Biochemist: The target is an ABM domain-containing protein from Actinomycetota: MFALLVRFSVRAGHEDAFDTLVAETLAAITTGEPDTIVYASHTQAGEPSVRVFYECYRNHDAFQAHEAAPHTRRFLAERAQHLASPPQVLTLTPVAGAIDGRPLRGDGAAR

The starting nanobody, numbered sequentially, is: QVQLQESGGGLVQPGGSLRLSCAASGFSSRNYVVSWVRQAPGEGREWVSFIIVRDGSTYYADSVKGRFTIARDNVKNTLYLLMDSLKSDDTAVYYCAKVVIENGFVGGMYWGQGTQVTVSS

Structure prediction before any mutation:
Amino acid sequence: MFALLVRFSVRAGHEDAFDTLVAETLAAITTGEPDTIVYASHTQAGEPSVRVFYECYRNHDAFQAHEAAPHTRRFLAERAQHLASPPQVLTLTPVAGAIDGRPLRGDGAAR
Amino acid sequence: QVQLQESGGGLVQPGGSLRLSCAASGFSSRNYVVSWVRQAPGEGREWVSFIIVRDGSTYYADSVKGRFTIARDNVKNTLYLLMDSLKSDDTAVYYCAKVVIENGFVGGMYWGQGTQVTVSS
């Protein structure tokens, strides 16, 4: 598995437009990316103009497919007008996890 | 009751054309994304195209660019996939899916039952 943590600083007053763009991208992800395990946007307490994404992909090929998708290319092209600064990105190696009470590791390594 | 129904599939010769329809009942006038997805025998799902209803922007997989077009009938609340220059590789069951967006959040996802497209010489 392959994961990212991405912090966005959104320009003041652009939060709703940014969130709408993200929701449209997420809608396309849910139907077009079966190997994207998690794609989630979060607010940070006390920071109304910050969004933190957690993204988890089955493998590197799944991440490359996500990056090449038209909805992702749209997001990458359109987000700049809403950002106060370049996003901060942490690349992560998942060690352990569960979604909806099910372990993440049980499928991807052996099967 | 929200329901999606695809129609317009069939048998066609290479180079031919078809129009698939995605008709919805039980909802309208919302921000949503419609995706067309296909599945050939023995293969995984392949996304084909999507439209973002809020701004009307459309996107296509490289395998269908220039041959397929999404069209919209606002009066009938129906979306179409116009397929031209069909090839044998386009043979698949075609599904439409709608994902509703509410207050900046993904609200619900709805799938049709699929319609068969067969392109054979």
């Amino acid at each position: 598995m392959f994961a990212l943590l991405v912090r966005f600083s959104v320009r003041a007053g652009h939060e709703d437009a940014f969130d709408t763009l993200v929701a449209e991208t997420l809608a396309a992800i849910t139907t077009g990316e079966p190997d994207t395990i998690v794609y989630a946007s979060h607010t940070q307490a006390g920071e109304p103009s910050v969004r933190v994404f957690y993204e988890c992909y089955r493998n590197h090929d799944a991440f490359q497919a996500h990056e090449a998708a038209p909805h992702t290319r749209r997001f990458l092209a359109e987000r700049a007008q809403h950002l106060a600064s370049p996003p901060q990105v942490l690349t992560l190696t998942p060690v352990a996890g569960a979604i909806d009470g099910r372990p993440l590791r049980g499928d991807g390594a052996a099967r | 009751q929200v329901q999606l129904q695809e129609s317009g599939g069939g048998l066609v010769q290479p180079g031919g054309s078809l129009r698939l329809s995605c008709a919805a009942s039980g909802f309208s006038s919302r921000n949503y994304v419609v995706s067309w997805v296909r599945q050939a025998p023995g293969e995984g799902r392949e996304w084909v195209s999507f439209i973002i209803v809020r701004d009307g922007s459309t996107y296509y997989a490289d395998s269908v660019k220039g041959r397929f077009t999404i069209a919209r009938d606002n009066v009938k609340n129906t979306l179409y996939l116009l397929m031209d220059s069909l090839k044998s590789d386009d043979t698949a069951v075609y599904y439409c899916a709608k994902v509703v967006i509410e207050n900046g959040f993904v609200g619900g996802m709805y799938w049709g039952q699929g319609t068969q497209v067969t392109v054979s010489s």

Structural biologist: Every structure, and every gain, loss or lack of change in affinity, is computed rather than measured.

Biochemist: What do N31K and V33L do to the nanobody?

Structural biologist: They are expected to reduce affinity. Binder V33 rests against target E24 and A27, while N31 grazes target T20 and E24. Longer side chains may crowd this helix, but the variant has no reliably modelled pose to confirm that.

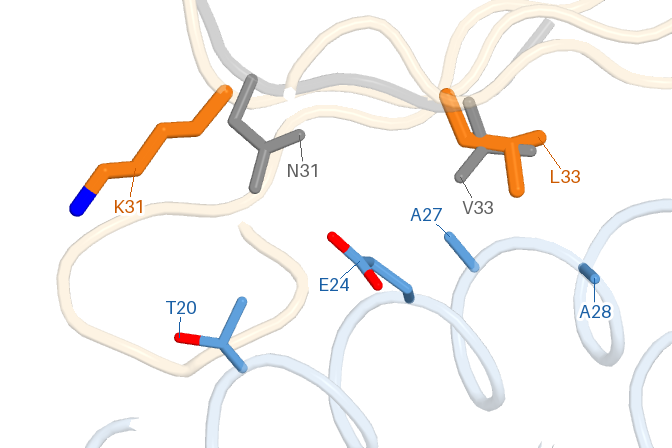
V33L and N31K by target T20, E24, A27 and A28, with old side chains gray, new ones orange and target residues blue. The close-ups each come from a single predicted structure, whose polar contacts are dashed; only those that persist from model to model count as bonds in the text.

Biochemist: And I52N with Y59S?

Structural biologist: That pair is expected to reduce affinity sharply. Binder I52 and Y59 both lie against target R74, and the tyrosine hydrogen-bonds to it. Small polar replacements probably give up that packing, though their placement is uncertain.

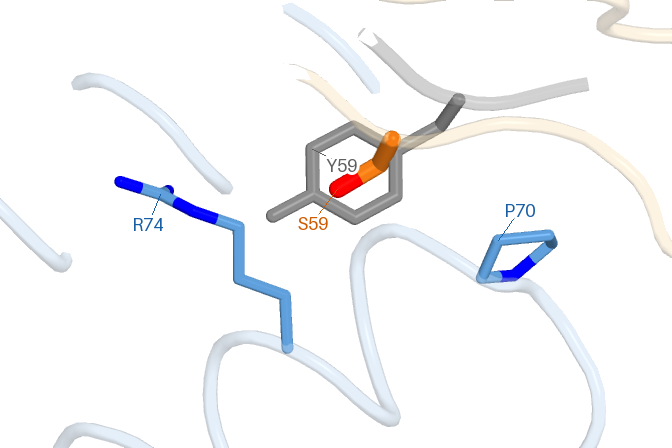
Y59S beside target P70 and R74.

Biochemist: What about V34L and G104H?

Structural biologist: Affinity is expected to stay about level, so neither is kept. Binder position 34 makes no lasting contact. The histidine adds hydrogen bonds to target D16 and T20, but binder F50 loses target P70, possibly offsetting them.

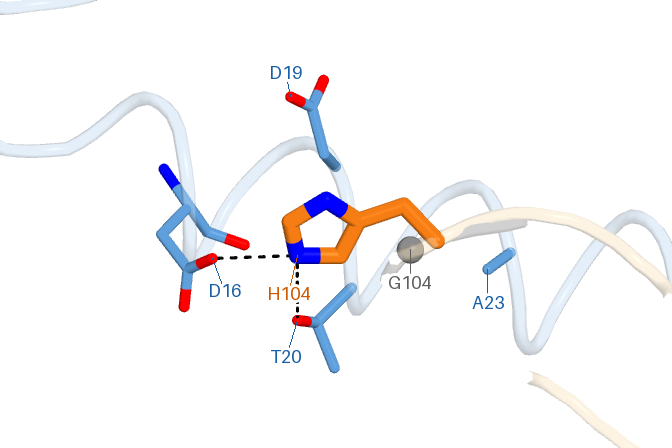
G104H near target D16, D19, T20 and A23.

Biochemist: How do I52T and D55F fare?

Structural biologist: They are expected to reduce affinity greatly. The variant shortens binder I52 and removes D55's salt bridge to target R74. That arginine plausibly loses both packing and charge pairing, although no dependable pose emerges.

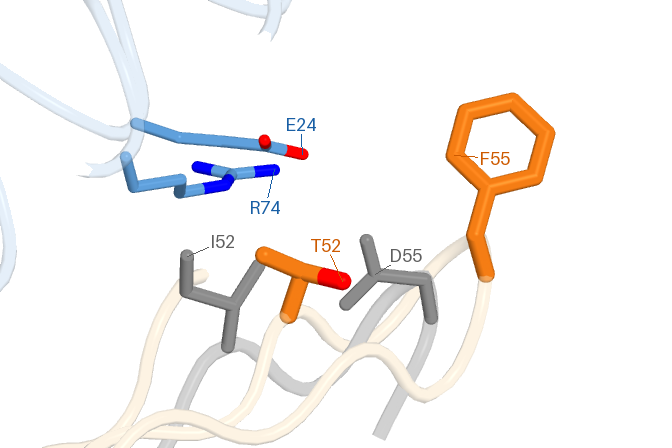
I52T and D55F with target E24 and R74.

Biochemist: And F50K with I101L?

Structural biologist: This variant is also expected to reduce affinity steeply, and cannot be placed confidently. Binder F50 normally meets target A28, P70 and H71, and I101 covers target A23, E24 and A27. Burying lysine's charge could be costly, but leucine's different branching may contribute.

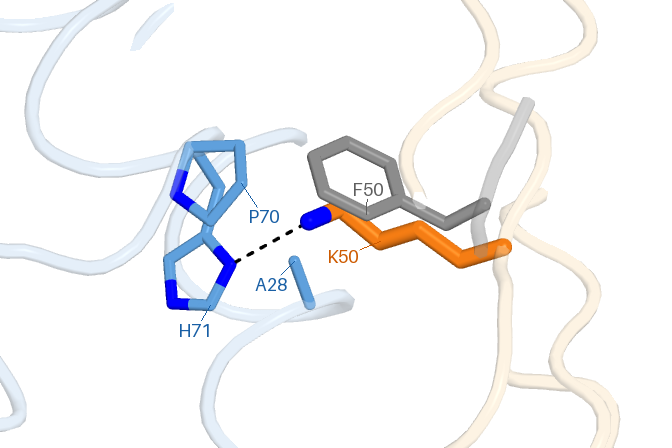
F50K among target A28, P70 and H71.

Biochemist: What happens with G104Y and V106I?

Structural biologist: They are expected to enhance affinity, and this variant becomes the baseline. Where glycine only brushed the surface, tyrosine lies across target D16, D19 and T20 and hydrogen-bonds to D16. Isoleucine keeps target L26 and adds A27. Broader coverage of the helix may explain their joint gain.

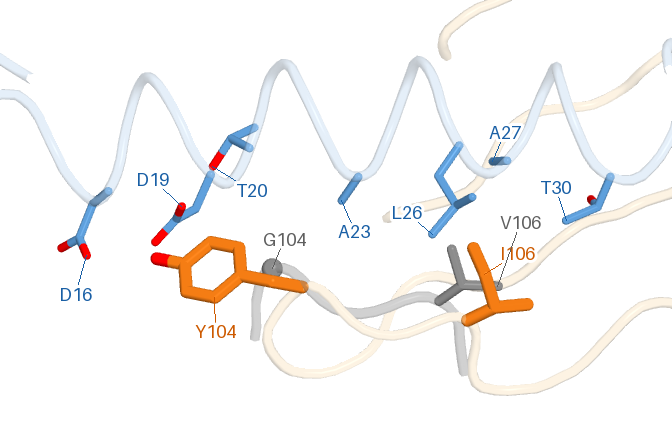
V106I and G104Y along target D16, D19, T20, L26 and A27.

Biochemist: What about Y59D and M109I?

Structural biologist: Together they are expected to enhance affinity, so both join the baseline. Binder position 59 trades its hydrogen bond and packing with target R74 for contact with P70, while position 109 keeps target T30 but loses T31. Those contacts don't explain the gain, though aspartate may suit the positive charge nearby.

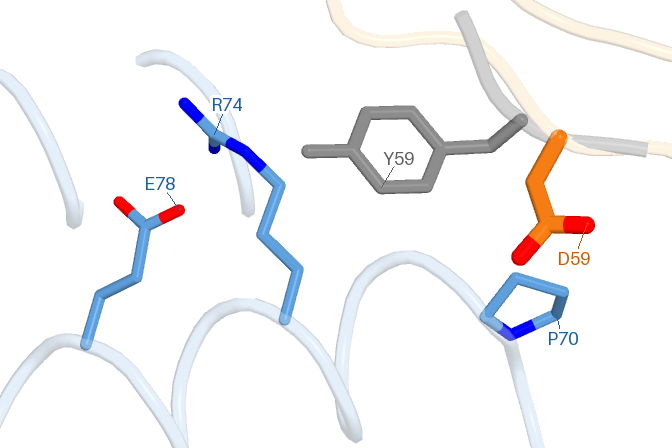
Y59D near target P70, R74 and E78.

Biochemist: And F50M with V99N?

Structural biologist: Those substitutions are expected to reduce affinity considerably. Methionine retains target H71 but loses P70. Asparagine stays on target A27 and hydrogen-bonds to T30, which may not repay stripping water from its amide.

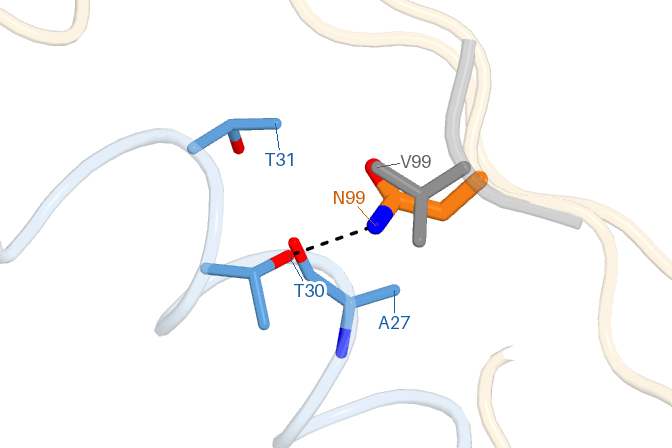
V99N beside target A27, T30 and T31.

Biochemist: How about R54A and I109V?

Structural biologist: They are expected to reduce affinity. Alanine gives up the arginine's packing on target T20 and E24 and its salt bridge to E24. Valine still reaches target T30, making the lost arginine the likelier cause.

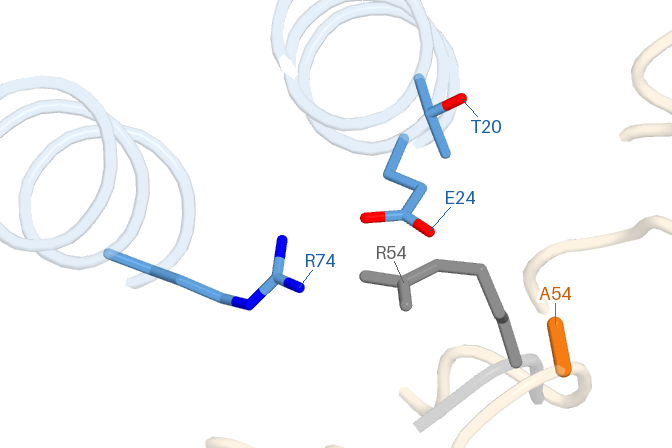
R54A with target T20, E24 and R74.

Biochemist: What do S35G and Y104R do?

Structural biologist: The pair is expected to reduce affinity sharply. Glycine removes the serine's hydrogen bond to target T31. Arginine forms salt bridges with target D16 and D19, but packs less broadly than tyrosine and approaches the positive target R51. The charge pairing apparently cannot cover these costs.

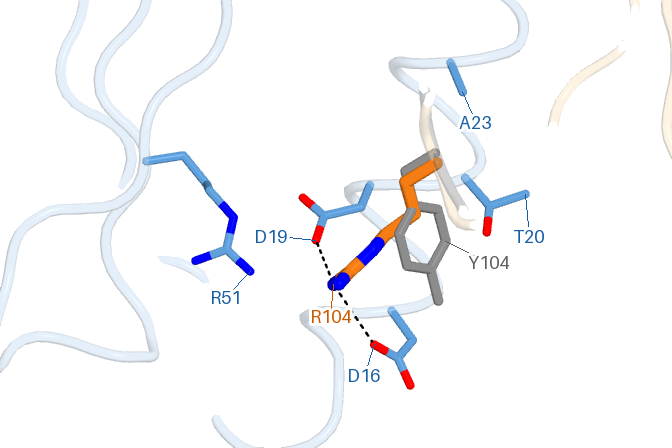
Y104R near target D16, D19, T20 and R51.

Biochemist: And S28T with Y104H?

Structural biologist: Little change in affinity is expected, and the baseline stands. Binder position 28 stays off the target. Histidine preserves tyrosine's packing and hydrogen-bonds to target D16 and T20, suggesting that either polar ring fits.

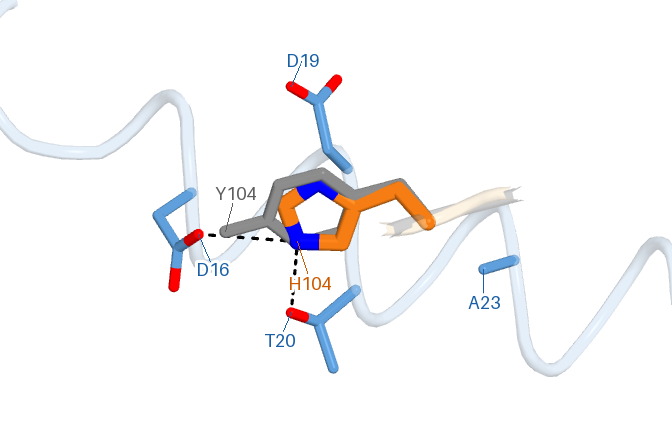
Y104H against target D16, D19, T20 and A23.

Biochemist: What about D59R and Y104L?

Structural biologist: This combination is expected to reduce affinity. Arginine gains a salt bridge to target E78 but puts positive charge beside target R74. Leucine touches target D19 and A23, losing the hydrogen bond to D16. Either substitution could be responsible.

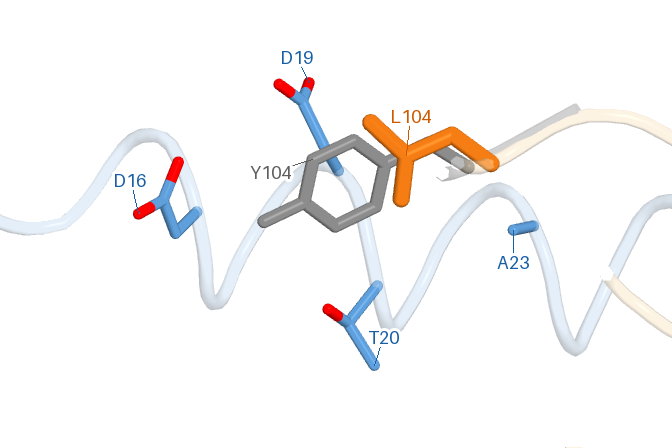
Y104L beside target D16, D19, T20 and A23.

Biochemist: How do I52Y and V99L fare?

Structural biologist: They are expected to reduce affinity greatly. Tyrosine adds target A28, and leucine adds target T30 and T31, yet binder F50 loses target P70 and binder R54 loses target T20. The extra bulk may unseat neighbouring side chains.

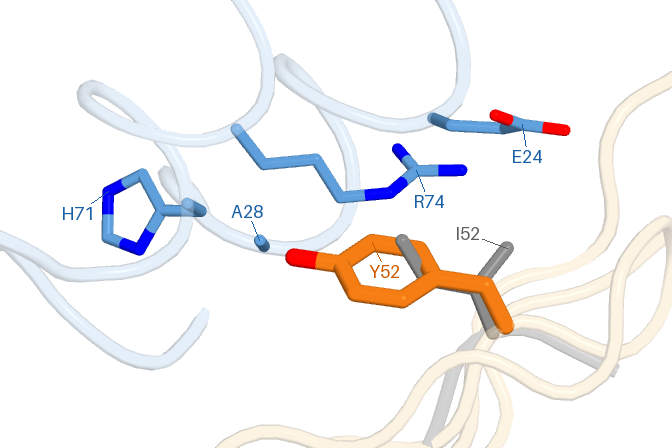
I52Y among target E24, A28, H71 and R74.

Biochemist: And Y104K with I106V?

Structural biologist: That variant is expected to reduce affinity. Lysine makes a salt bridge to target D16 but abandons T20. Valine keeps target L26 and A27 and adds T30, so the contacts point toward the missing ring without isolating it.

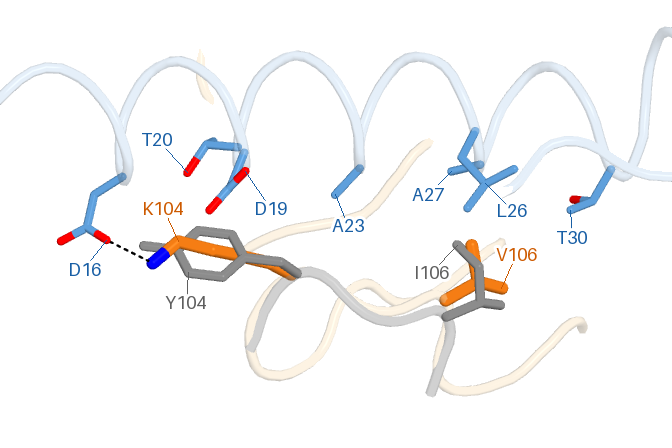
Y104K and I106V along target D16, D19, T20, L26, A27 and T30.

Biochemist: What happens with G56D and E102V?

Structural biologist: They are expected to leave affinity roughly unchanged and are not carried forward. Neither binder position steadily touches the target before or after, which fits a neutral result.

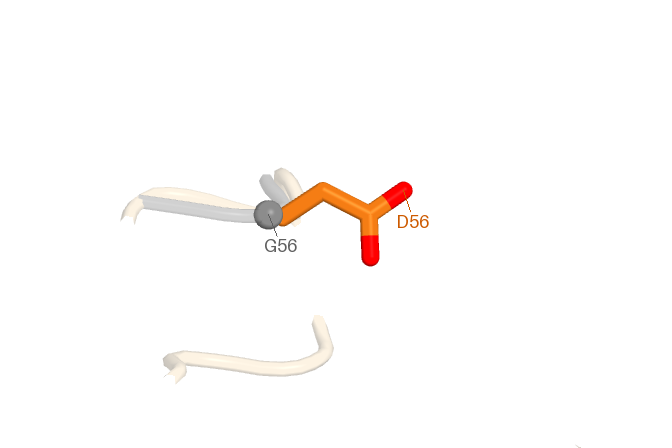
G56D, with no target residue close enough to draw.

Biochemist: And V100D with G107A?

Structural biologist: These are expected to enhance affinity, and both enter the baseline. Neither position holds a target contact before or after, although binder N31 gains a hydrogen bond to target E24. The CDR3 loop carrying both substitutions might settle differently, but that is conjecture.

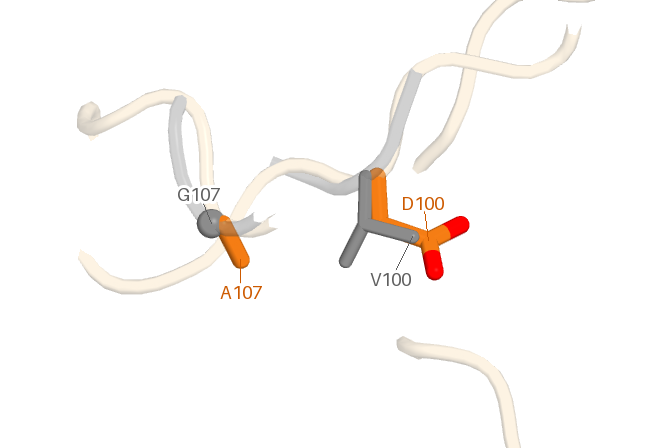
V100D and G107A, with no target residue close enough to draw.

Biochemist: What about V53G and I109E?

Structural biologist: They are expected to reduce affinity steeply. Glutamate only skims target T30, where isoleucine packed, and binder N31 loses its hydrogen bond. Binder position 53 has no steady contact, but glycine there could loosen CDR2.

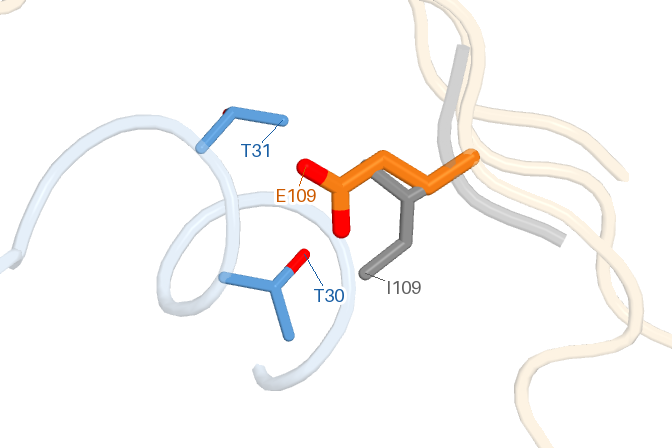
I109E beside target T30 and T31.

Biochemist: How about R54Q and I109V?

Structural biologist: This pair is expected to reduce affinity substantially. Glutamine hardly reaches target T20 or E24 and cannot form the salt bridge, while valine retains target T30. That again suggests binder R54 matters, though both variants replacing it also carry I109V.

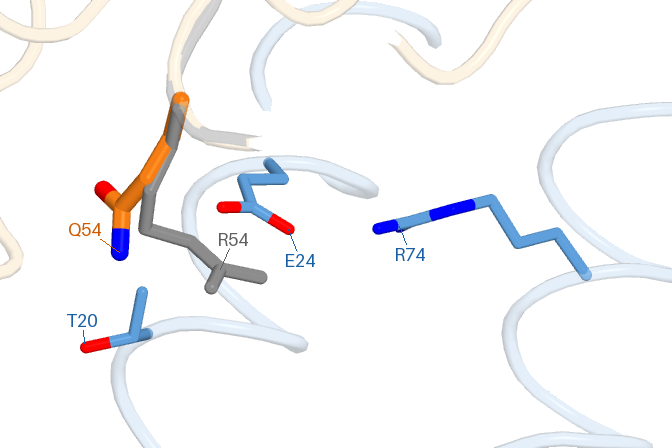
R54Q near target T20, E24 and R74.

Biochemist: And V33I with S35G?

Structural biologist: They are expected to reduce affinity. Binder position 33 shifts from target E24 toward A28, and the serine's hydrogen bond to target T31 disappears. Binder W47 bonds to that threonine instead but leaves target P70, apparently an inadequate exchange.

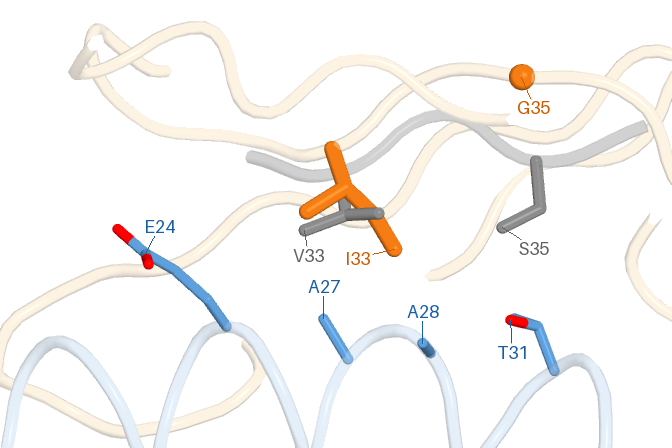
V33I and S35G with target E24, A27, A28 and T31.

Biochemist: Which design comes out best overall?

Structural biologist: The one combining Y59D, V100D, G104Y, V106I, G107A and M109I, which together are expected to enhance affinity greatly over the start, with a confidently modelled interface: QVQLQESGGGLVQPGGSLRLSCAASGFSSRNYVVSWVRQAPGEGREWVSFIIVRDGSTDYADSVKGRFTIARDNVKNTLYLLMDSLKSDDTAVYYCAKVDIENYFIAGIYWGQGTQVTVSS

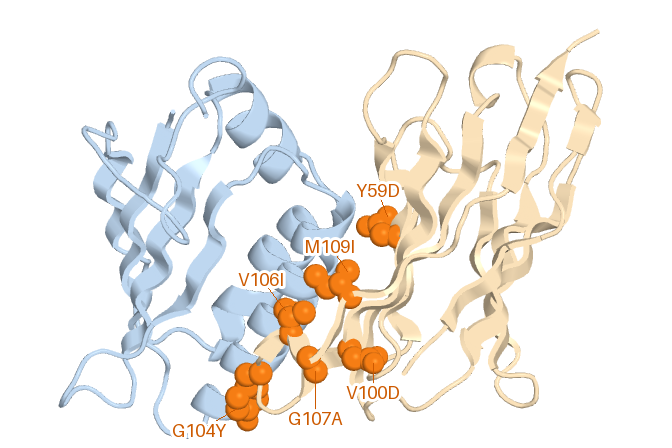
The final complex, with the target pale blue, the binder pale orange and side chains changed from the start as orange spheres.

Biochemist: So what does this target want from a binder?

Structural biologist: The predictions favor closely fitted hydrophobic side chains along the target helix from A23 to T31: binder V33, V99, I101, I106 and I109, with S35 hydrogen-bonding to target T31. They favor the aromatic binder W47 and F50 against target P70, and a polar ring, tyrosine or histidine, at binder 104 over target D16, D19 and T20.

Matching charges are favored too: binder R54 for target E24, and binder D55 for target R74, with binder I52 packed alongside and D59 nearby.

Because substitutions come in pairs, individual preferences remain inferences. Still, the predictions argue against extra bulk at binder 33, 52 and 99, polar or charged replacements at 50, 52, 99 and 109, losing S35 or R54, and trading the ring at 104 for a positive charge.